Mutations in a minibinder against a TnsA endonuclease N-terminal domain-containing protein

The target is a TnsA endonuclease N-terminal domain-containing protein from Achromobacter.

Target sequence: MTFLPGRRVVSRSPHRRVGYVSCPWFQQEQIAYESLLELGFVRIALLCPGVQKIQAQPFKLPLGDGLHYTPDFLLTINDSLRLVVEVKPREHVPKHQSKLDVAADVLRRHGYEFLLCTDESIVVGGRHDKAAKLLRHGQSMTCPEHCARIASVVRGLKFPQTLERLSKLTGLEPHQVCGAIARRALTLDANLGLEKIYSPAHLKDKDDDGYSPYTAWLGAHD

Starting binder sequence: MKFIVDFPSVDSDKPDLELYLPFYVDPEKLGLTVEEVFNKLGDWVKENYGDDVYFEFYDEDEE

Co-folded model of the target and the binder:
């Protein structure tokens, strides 16, 4: 008799998965998730330009009349922007929309912004899988010399660039350039495609409200 | 309770590391929260595989 629950008991059921993500080059604290959809969001957010911290279930927000809301995530962007993100399967949104609208209104009055992300942005188009593959490459950039080489080259470049060109300019293998993306020395457009690679400042261009580039990137879908 | 450490890879359906708590032990009966168990597992991974490694933990439950 074998106690090998193995891969067959490792289910991708979003309602049964509780766990943590550790990304030590991003932040010291582990990031809790409570579904596979939330895991997919965390992977994507770890690659979003300008995002500096991800906190799971950051606070309990009173909405009035004894009602409360606990956000799934709070993102800190560019040291100052505070974006609350709710992650929910698209089919469950209509039932909760009234409460989420109230929560968004309360949050905006307190200097936060609110984003609802669904499987349309997380799963459709494969963003969650692309993000997972990119994050694995971050380990290939453990050498400080390689990190310094990327940083030095990036300071002198105009963007966007191709993977091949960056590999030539840095002397790094393509998978190590992907590691630099995982470590946020380089960034991508929201589709996480490698056709166009950008600087870490990619989304810092002028915007009247400040949040729009980041909510568009995180909430992107076809 | 089984904890799976998964270093995602392009070519593998297998977890890179499986950690088991012996028997069906409730962390609360050991005086630990679930978060404290995950923190201790994270410290162990960092000590054995390096403190600059991306990984995902999860508690494997029956479906």
């Amino acid at each position: 008799m074998t106690f090998l629950p193995g891969r067959r008991v490792v289910s991708r059921s979003p309602h049964r998965r509780v766990g943590y993500v550790s990304c030590p080059w991003f932040q010291q604290e582990q990031i809790a998730y409570e579904s596979l959809l939330e895991l997919g969001f965390v992977r994507i957010a770890l690659l979003c330009p300008g995002v500096q911290k991800i906190q799971a279930q950051p606070f309990k927000l009173p909405l009035g009349d004894g009602l409360h809301y606990t956000p799934d995530f709070l993102l800190t962007i560019n040291d100052s922007l505070r974006l609350v993100v709710e992650v929910k399967p698209r089919e469950h949104v209509p039932k909760h929309q009234s409460k989420l609208d109230v929560a968004a209104d309360v949050l905006r009055r307190h200097g936060y912004e609110f984003l609802l992300c669904t499987d349309e942005s997380i799963v459709v188009g494969g963003r969650h899988d692309k993000a997972a593959k990119l994050l694995r490459h971050g380990q290939s950039m453990t050498c400080p010399e390689h990190c310094a080489r990327i940083a030095s080259v990036v300071r002198g470049l105009k963007f966007p660039q191709t993977l091949e060109r960056l590999s030539k300019l840095t002397g790094l293998e393509p998978h190590q350039v992907c590691g630099a993306i995982a470590r946020r020395a380089l960034t991508l457009d929201a589709n996480l495609g490698l056709e166009k690679i950008y600087s870490p400042a990619h989304l810092k261009d002028k915007d009247d409200d400040g949040y729009s580039p980041y909510t568009a990137w995180l909430g992107a879908h076809d | 309770m089984k904890f799976i450490v998964d270093f995602p890879s392009v070519d593998s359906d297998k977890p890179d590391l499986e950690l088991y708590l012996p028997f069906y032990v409730d962390p609360e009966k050991l005086g630990l929260t679930v978060e404290e168990v995950f923190n201790k597992l994270g410290d162990w991974v960092k000590e054995n595989y390096g403190d600059d490694v991306y990984f995902e933990f999860y508690d494997e439950d029956e479906e």

All structures and binding outcomes here come from computation, not from experiment.

Candidate 1 applies F55D to the starting binder, which is the first reference. In the binder's third strand, F55 pairs its backbone with target S22 and rests against that residue. Computed binding goes down, and the reference stays. The variant cannot be placed reliably on the target, so its contacts are unknown. Aspartate is a poor strand former and lacks the flat ring, either of which could unsettle the pairing.

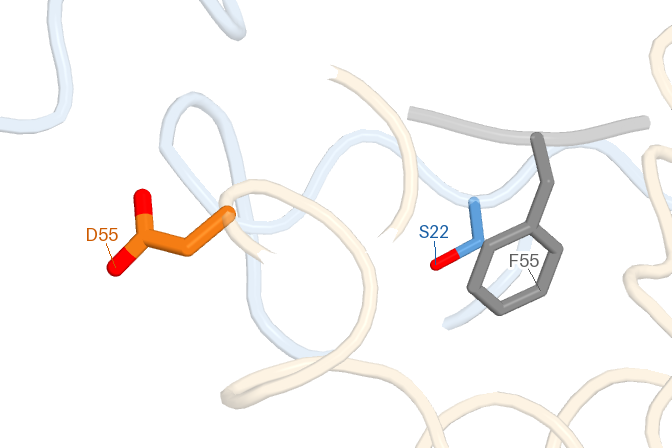
F55D near target S22, with the variant laid onto the earlier design's pose, the old side chain in gray, the new one in orange and the target in blue. Only one of the repeated predictions is pictured each time, with dashes for its possible hydrogen bonds; some don't hold up in repeat predictions, and the text doesn't count them.

Candidate 2 makes the mutation E62D near the binder's C terminus, where the glutamate has no lasting contact with the target. The change is predicted to be neutral and is not kept. The binder shifts and D62 forms a salt bridge with target R12, but an ion pair on a loose tail may barely repay the cost of holding that tail still.

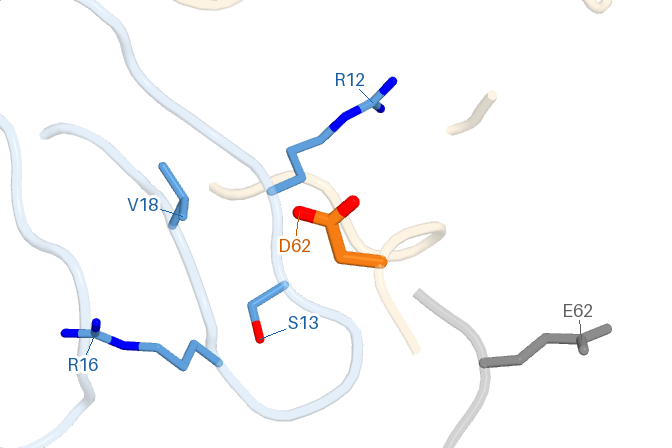
E62D with target R12, S13, R16 and V18, with the old binder laid onto the new pose.

Candidate 3 introduces P8W in the first strand. The proline lies against target R136 and hydrogen bonds to it through the backbone. Tryptophan is predicted to be tolerated, leaving the reference as it is. In a shifted pose, W8 still leans on R136 without the hydrogen bond, so the larger ring perhaps just offsets that loss.

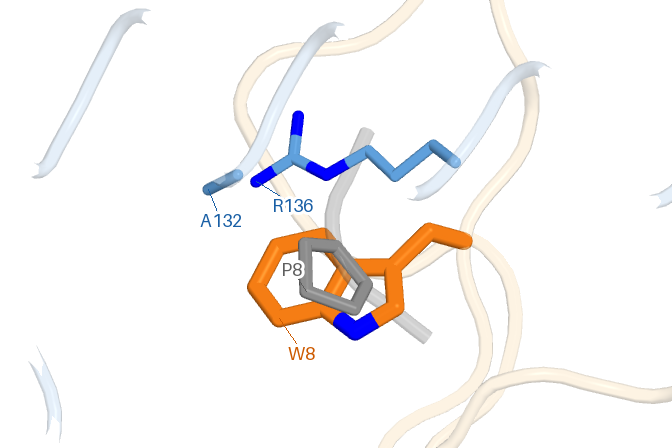
P8W beside target A132 and R136.

Candidate 4, F55L, replaces the phenylalanine that pairs with and covers target S22. It is predicted to be deleterious and is dropped. No dependable bound arrangement emerges. Since leucine is also hydrophobic, the position seems to need something more specific, possibly a flat ring.

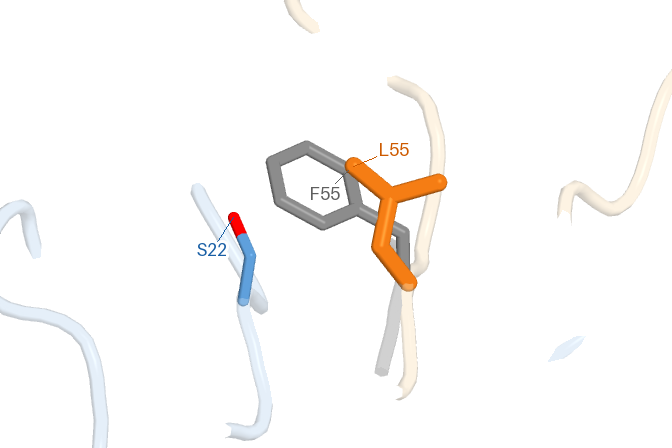
F55L next to target S22.

Candidate 5 carries Y54S, in the loop leading into the third strand. Y54 nestles among target V21, C23, W25 and L135, and its backbone hydrogen bonds to target Q139. The mutation is predicted to be damaging, so the reference stands. The modelled complex is too uncertain to read, but a small polar serine would presumably leave this hydrophobic patch uncovered.

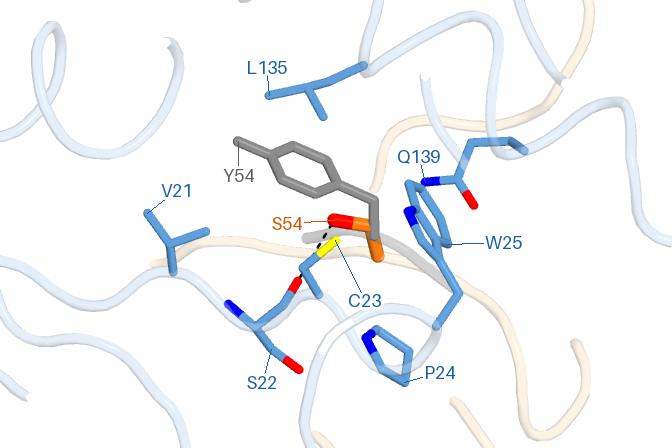
Y54S among target V21, S22, C23, P24, W25, L135 and Q139.

Candidate 6, Y54L, puts an aliphatic side chain where the tyrosine meets that same patch. Computed binding goes down and the tyrosine stays. Again the binder has no trustworthy placement, which suggests that hydrophobicity cannot replace the reach and broad face of the aromatic ring.

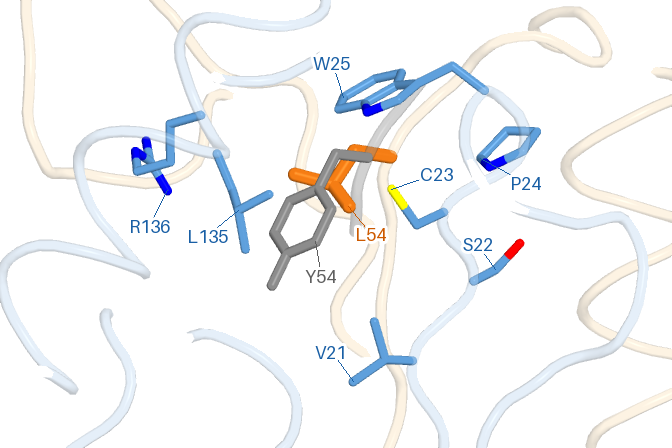
Y54L among target V21, S22, C23, P24, W25, L135 and R136.

Candidate 7 makes D59I at the far end of the third strand, where the aspartate shares a backbone hydrogen bond with target V18. This is predicted to be advantageous, and the candidate becomes the reference. The pose moves, I59 only grazes V18, and binder D52 gains contact with target T142. These contacts explain little, though a nonpolar, beta-branched residue plausibly suits both a strand and a neighboring valine better than aspartate does.

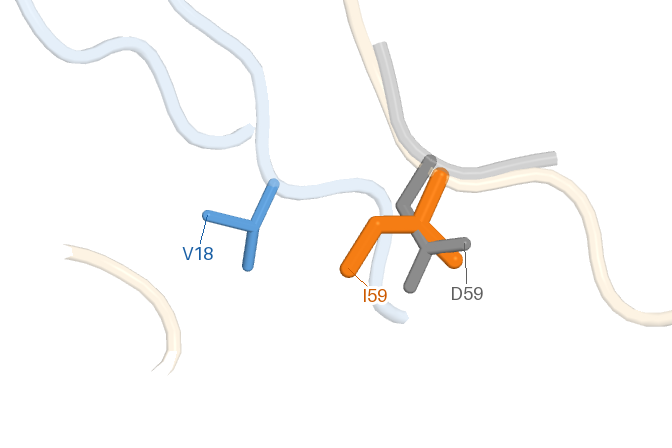
D59I beside target V18.

Candidate 8 combines F55H+F57I in the third strand. F55 lies on target S22, while F57 pairs its backbone with target Y20, contacts target Y20 and Q30, and makes a backbone hydrogen bond to target Y33. Computed binding is essentially unchanged, and the pair is not adopted. In the altered pose, H55 preserves the S22 interactions, I57 keeps only the pairing with Y20, and binder D52 leaves target T142. Backbone pairing may matter more here than the contacts of the F57 ring.

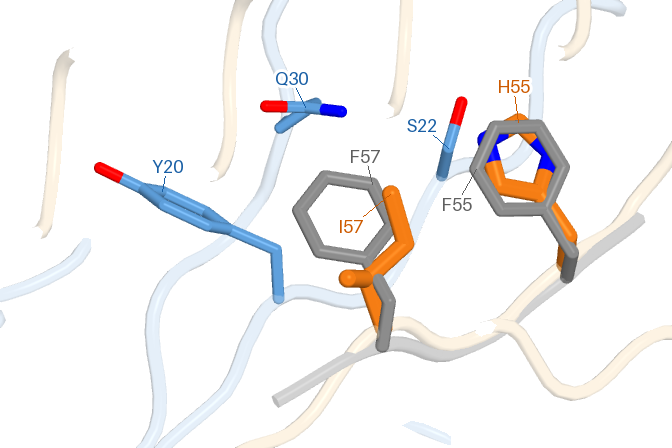
F55H+F57I with target Y20, S22 and Q30.

Candidate 9 tests F55H alone, changing only the ring that sits on target S22. It is predicted to be neutral, and the reference is retained. H55 keeps both the backbone pairing and the packing, although the binder moves and its V10 loses touch with target H137. Histidine can stand in where aspartate and leucine cannot, supporting the inference that this position prefers an aromatic ring.

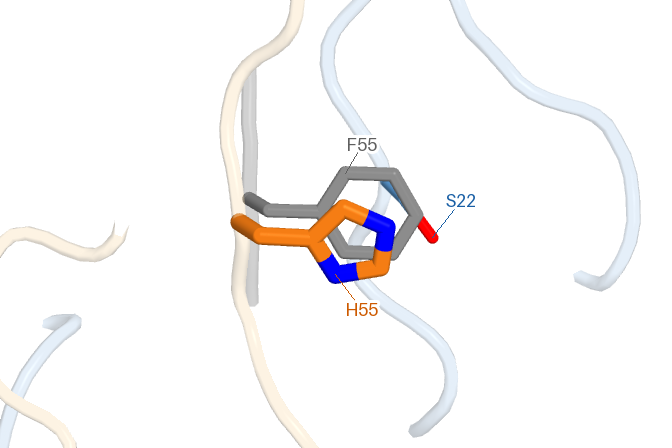
F55H next to target S22.

Candidate 10 carries E18D+F55H. E18, in the binder's second strand, touches target G6, and F55 is paired with target S22. Computed binding goes up, and both mutations enter the reference. As the pose adjusts, D18 settles against target R136 in a salt bridge, and H55 maintains the S22 contacts. Binder S9 gains a backbone hydrogen bond to target Q139, while binder V10 parts from target H137. Because F55H alone is neutral, the gain points to E18D, at least alongside histidine. The shorter acid may hold its charge in a better place for the arginine.

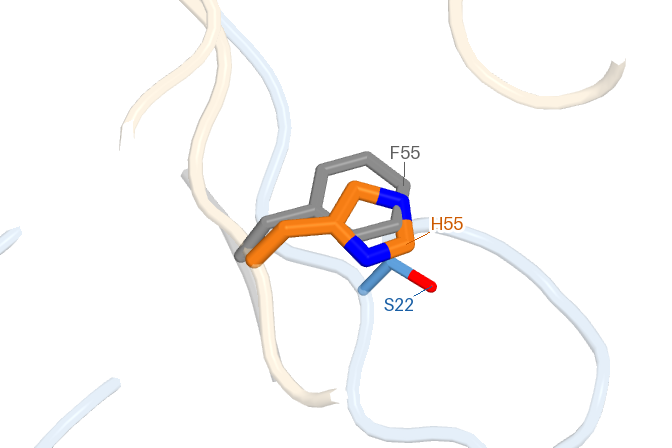
The F55H mutation of candidate 10, with target S22.

Candidate 11 places G31Y in a binder loop, at a glycine with no persistent target contact. The mutation is predicted to be severely damaging and is discarded. No credible complex results, and there is no lost glycine contact to explain why. Glycine can adopt backbone angles that strain other residues, so tyrosine may distort the binder's own fold.

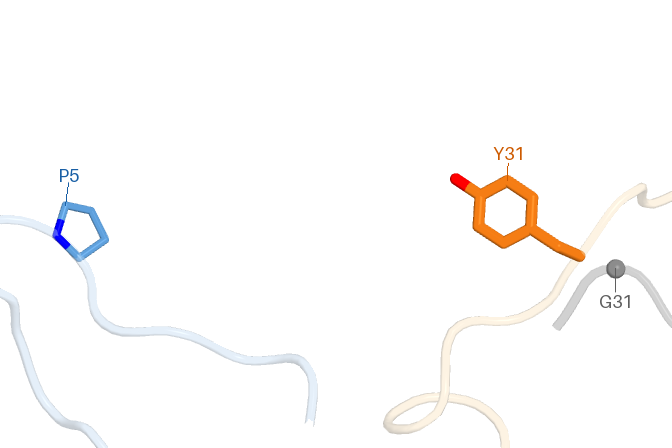
G31Y with target P5.

Candidate 12 has N39H in the first helix, where the asparagine just brushes target Q30. Computed binding holds level, so the reference does not change. Histidine makes equally faint contact with Q30, probably too little to matter in this pose.

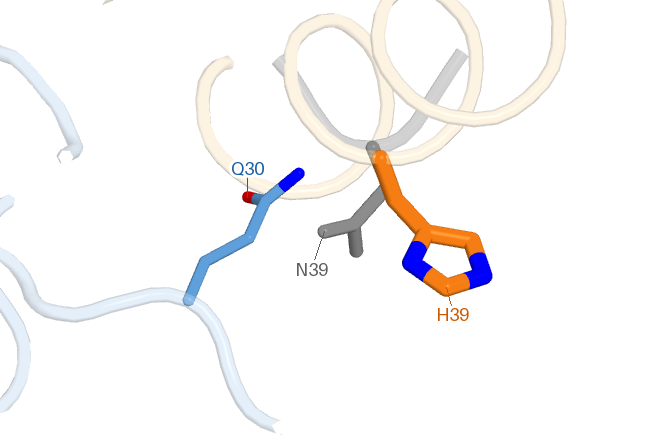
N39H near target Q30.

Candidate 13, F38N, alters the adjacent helix residue, which rests on target Y20. It is predicted to be deleterious and is set aside. N38 still reaches Y20 in a shifted pose and adds a backbone hydrogen bond to target Q30. A small amide is likely a poorer partner for the tyrosine ring, and may also support the binder's core less well.

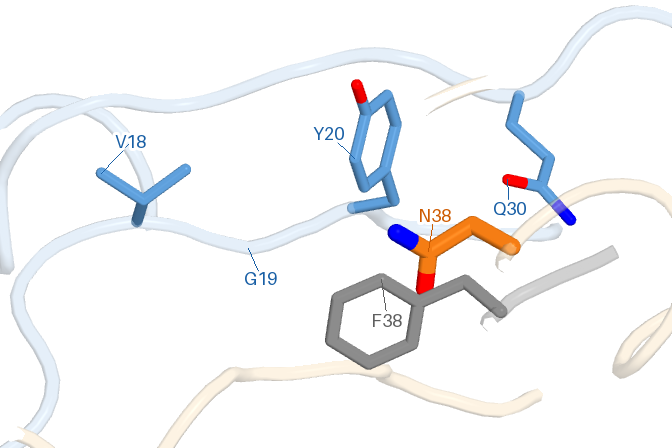
F38N with target V18, G19, Y20 and Q30.

Candidate 14 applies F57I to a reference that now includes D18 and H55. F57 again has backbone hydrogen bonds to target Y20 and Y33 and lies against target Y20 and Q30. The mutation is predicted to be beneficial and is carried forward. I57 retains only the backbone pairing with Y20, but the binder resettles. Its N39 hydrogen bonds to target Q30, and its V53 and the backbone of Y54 engage target Q139. Meanwhile, binder S9 loses its bond to Q139 and binder E56 leaves target L39. Isoleucine may favor the strand while letting its neighbors seat better. Candidate 8 differs only in lacking E18D, so the benefit appears to depend on context.

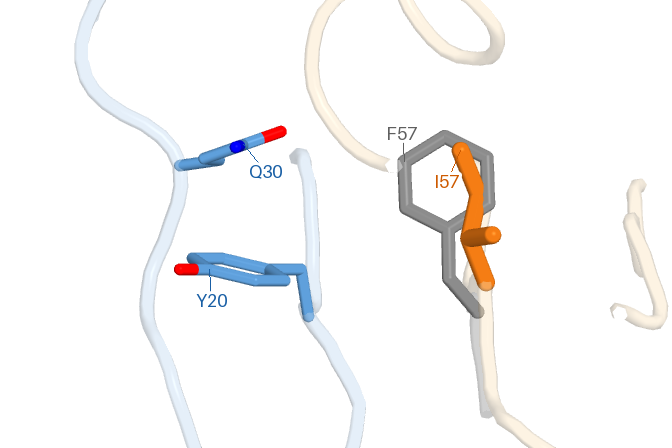
F57I beside target Y20 and Q30.

Candidate 15 makes E62V at the tail glutamate, which has no stable partner on the target. Valine is predicted to be tolerated but is not taken up. It finds no steady partner either. Together with E62D, this suggests that the position contributes little.

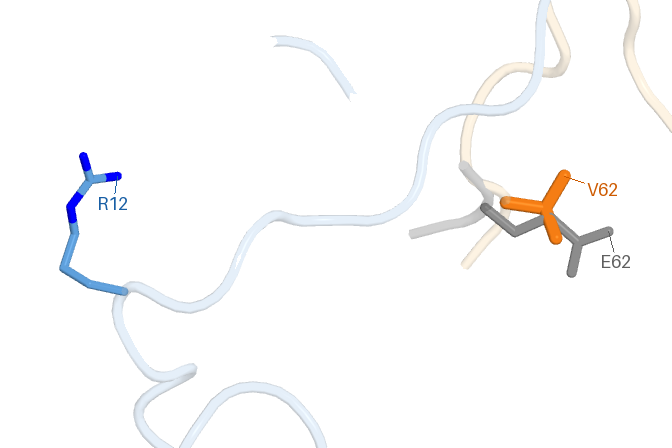
E62V with target R12.

Candidate 16 introduces F7L in the first strand, where the phenylalanine makes no consistent target contact. Computed binding goes up, making this candidate the reference. L7 only skims target R136, while binder H55 gains a further hydrogen bond to target S22. The effect may be indirect, with the smaller side chain adjusting how the binder packs and presents its third strand.

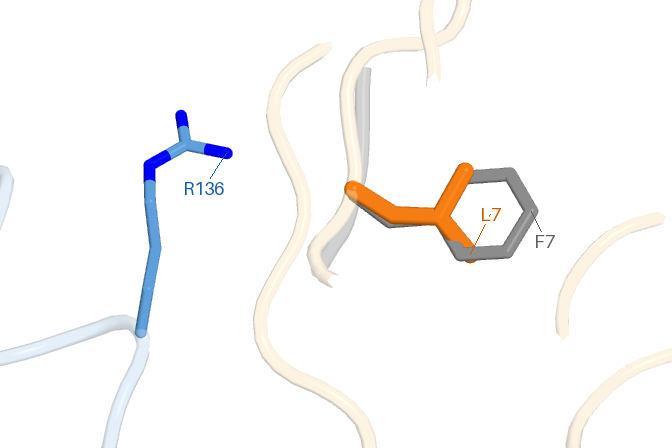
F7L near target R136.

Candidate 17, Y54R, replaces the tyrosine that now contacts target V21, C23, W25, L135 and R136. The change is predicted to be damaging, and the reference is kept. R54 still lies on C23, W25 and L135 and makes a backbone hydrogen bond to target Q139, but its positive charge comes close to target R43. Binder D52 and E56 pick up contacts with target Q139 and V21, respectively, whereas binder D6 and P8 lose target R136 and binder P15 loses target H175. As with serine and leucine, the missing aromatic ring is a likely cause, here probably compounded by repulsion.

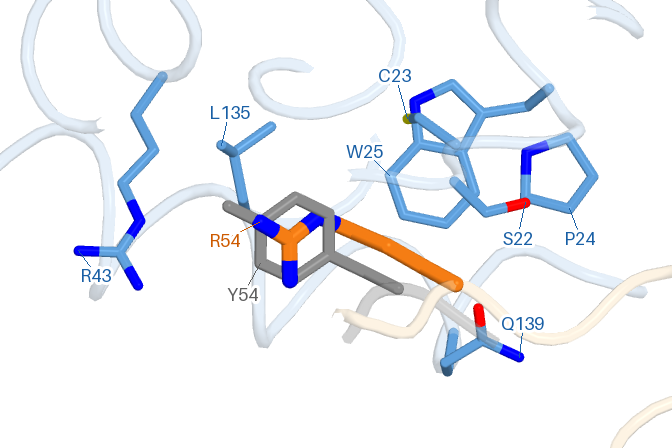
Y54R among target S22, C23, P24, W25, R43, L135 and Q139.

The best design overall is candidate 16, which carries F7L+E18D+F55H+F57I+D59I and is predicted to bind far better than the starting binder.

Final binder sequence: MKFIVDLPSVDSDKPDLDLYLPFYVDPEKLGLTVEEVFNKLGDWVKENYGDDVYHEIYIEDEE

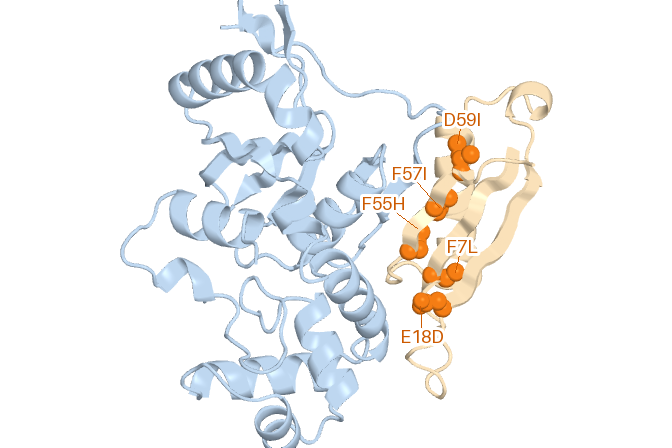
The whole final complex, with the target in pale blue, the binder in pale orange and the side chains that differ from the start as orange spheres.

For this target, the predictions favor a binder strand whose positions 55, 57 and 59 pair backbone to backbone with target S22, Y20 and V18. They favor an aromatic ring at 55, either histidine or phenylalanine, and isoleucine at 59 and, with D18 present, at 57. Aromatic residues also appear to anchor the strand's surroundings, with binder Y54 on the hydrophobic patch of target V21, C23, W25 and L135, and binder F38 on target Y20.

Around this center, the predictions favor acids facing the target's arginines. In the final model, binder D6, D18 and E56 meet target R136, E56 also meets target R43, and binder D52 meets target R183, although of these binder positions only 18 is probed by mutation. Leucine is preferred to phenylalanine at binder position 7, while the changes tried at 8, 39 and 62 make little difference. The predictions argue against a small, aliphatic or positively charged residue at 54, aspartate or leucine at 55, a small polar residue at 38, and a bulky replacement for the binder's loop glycine G31.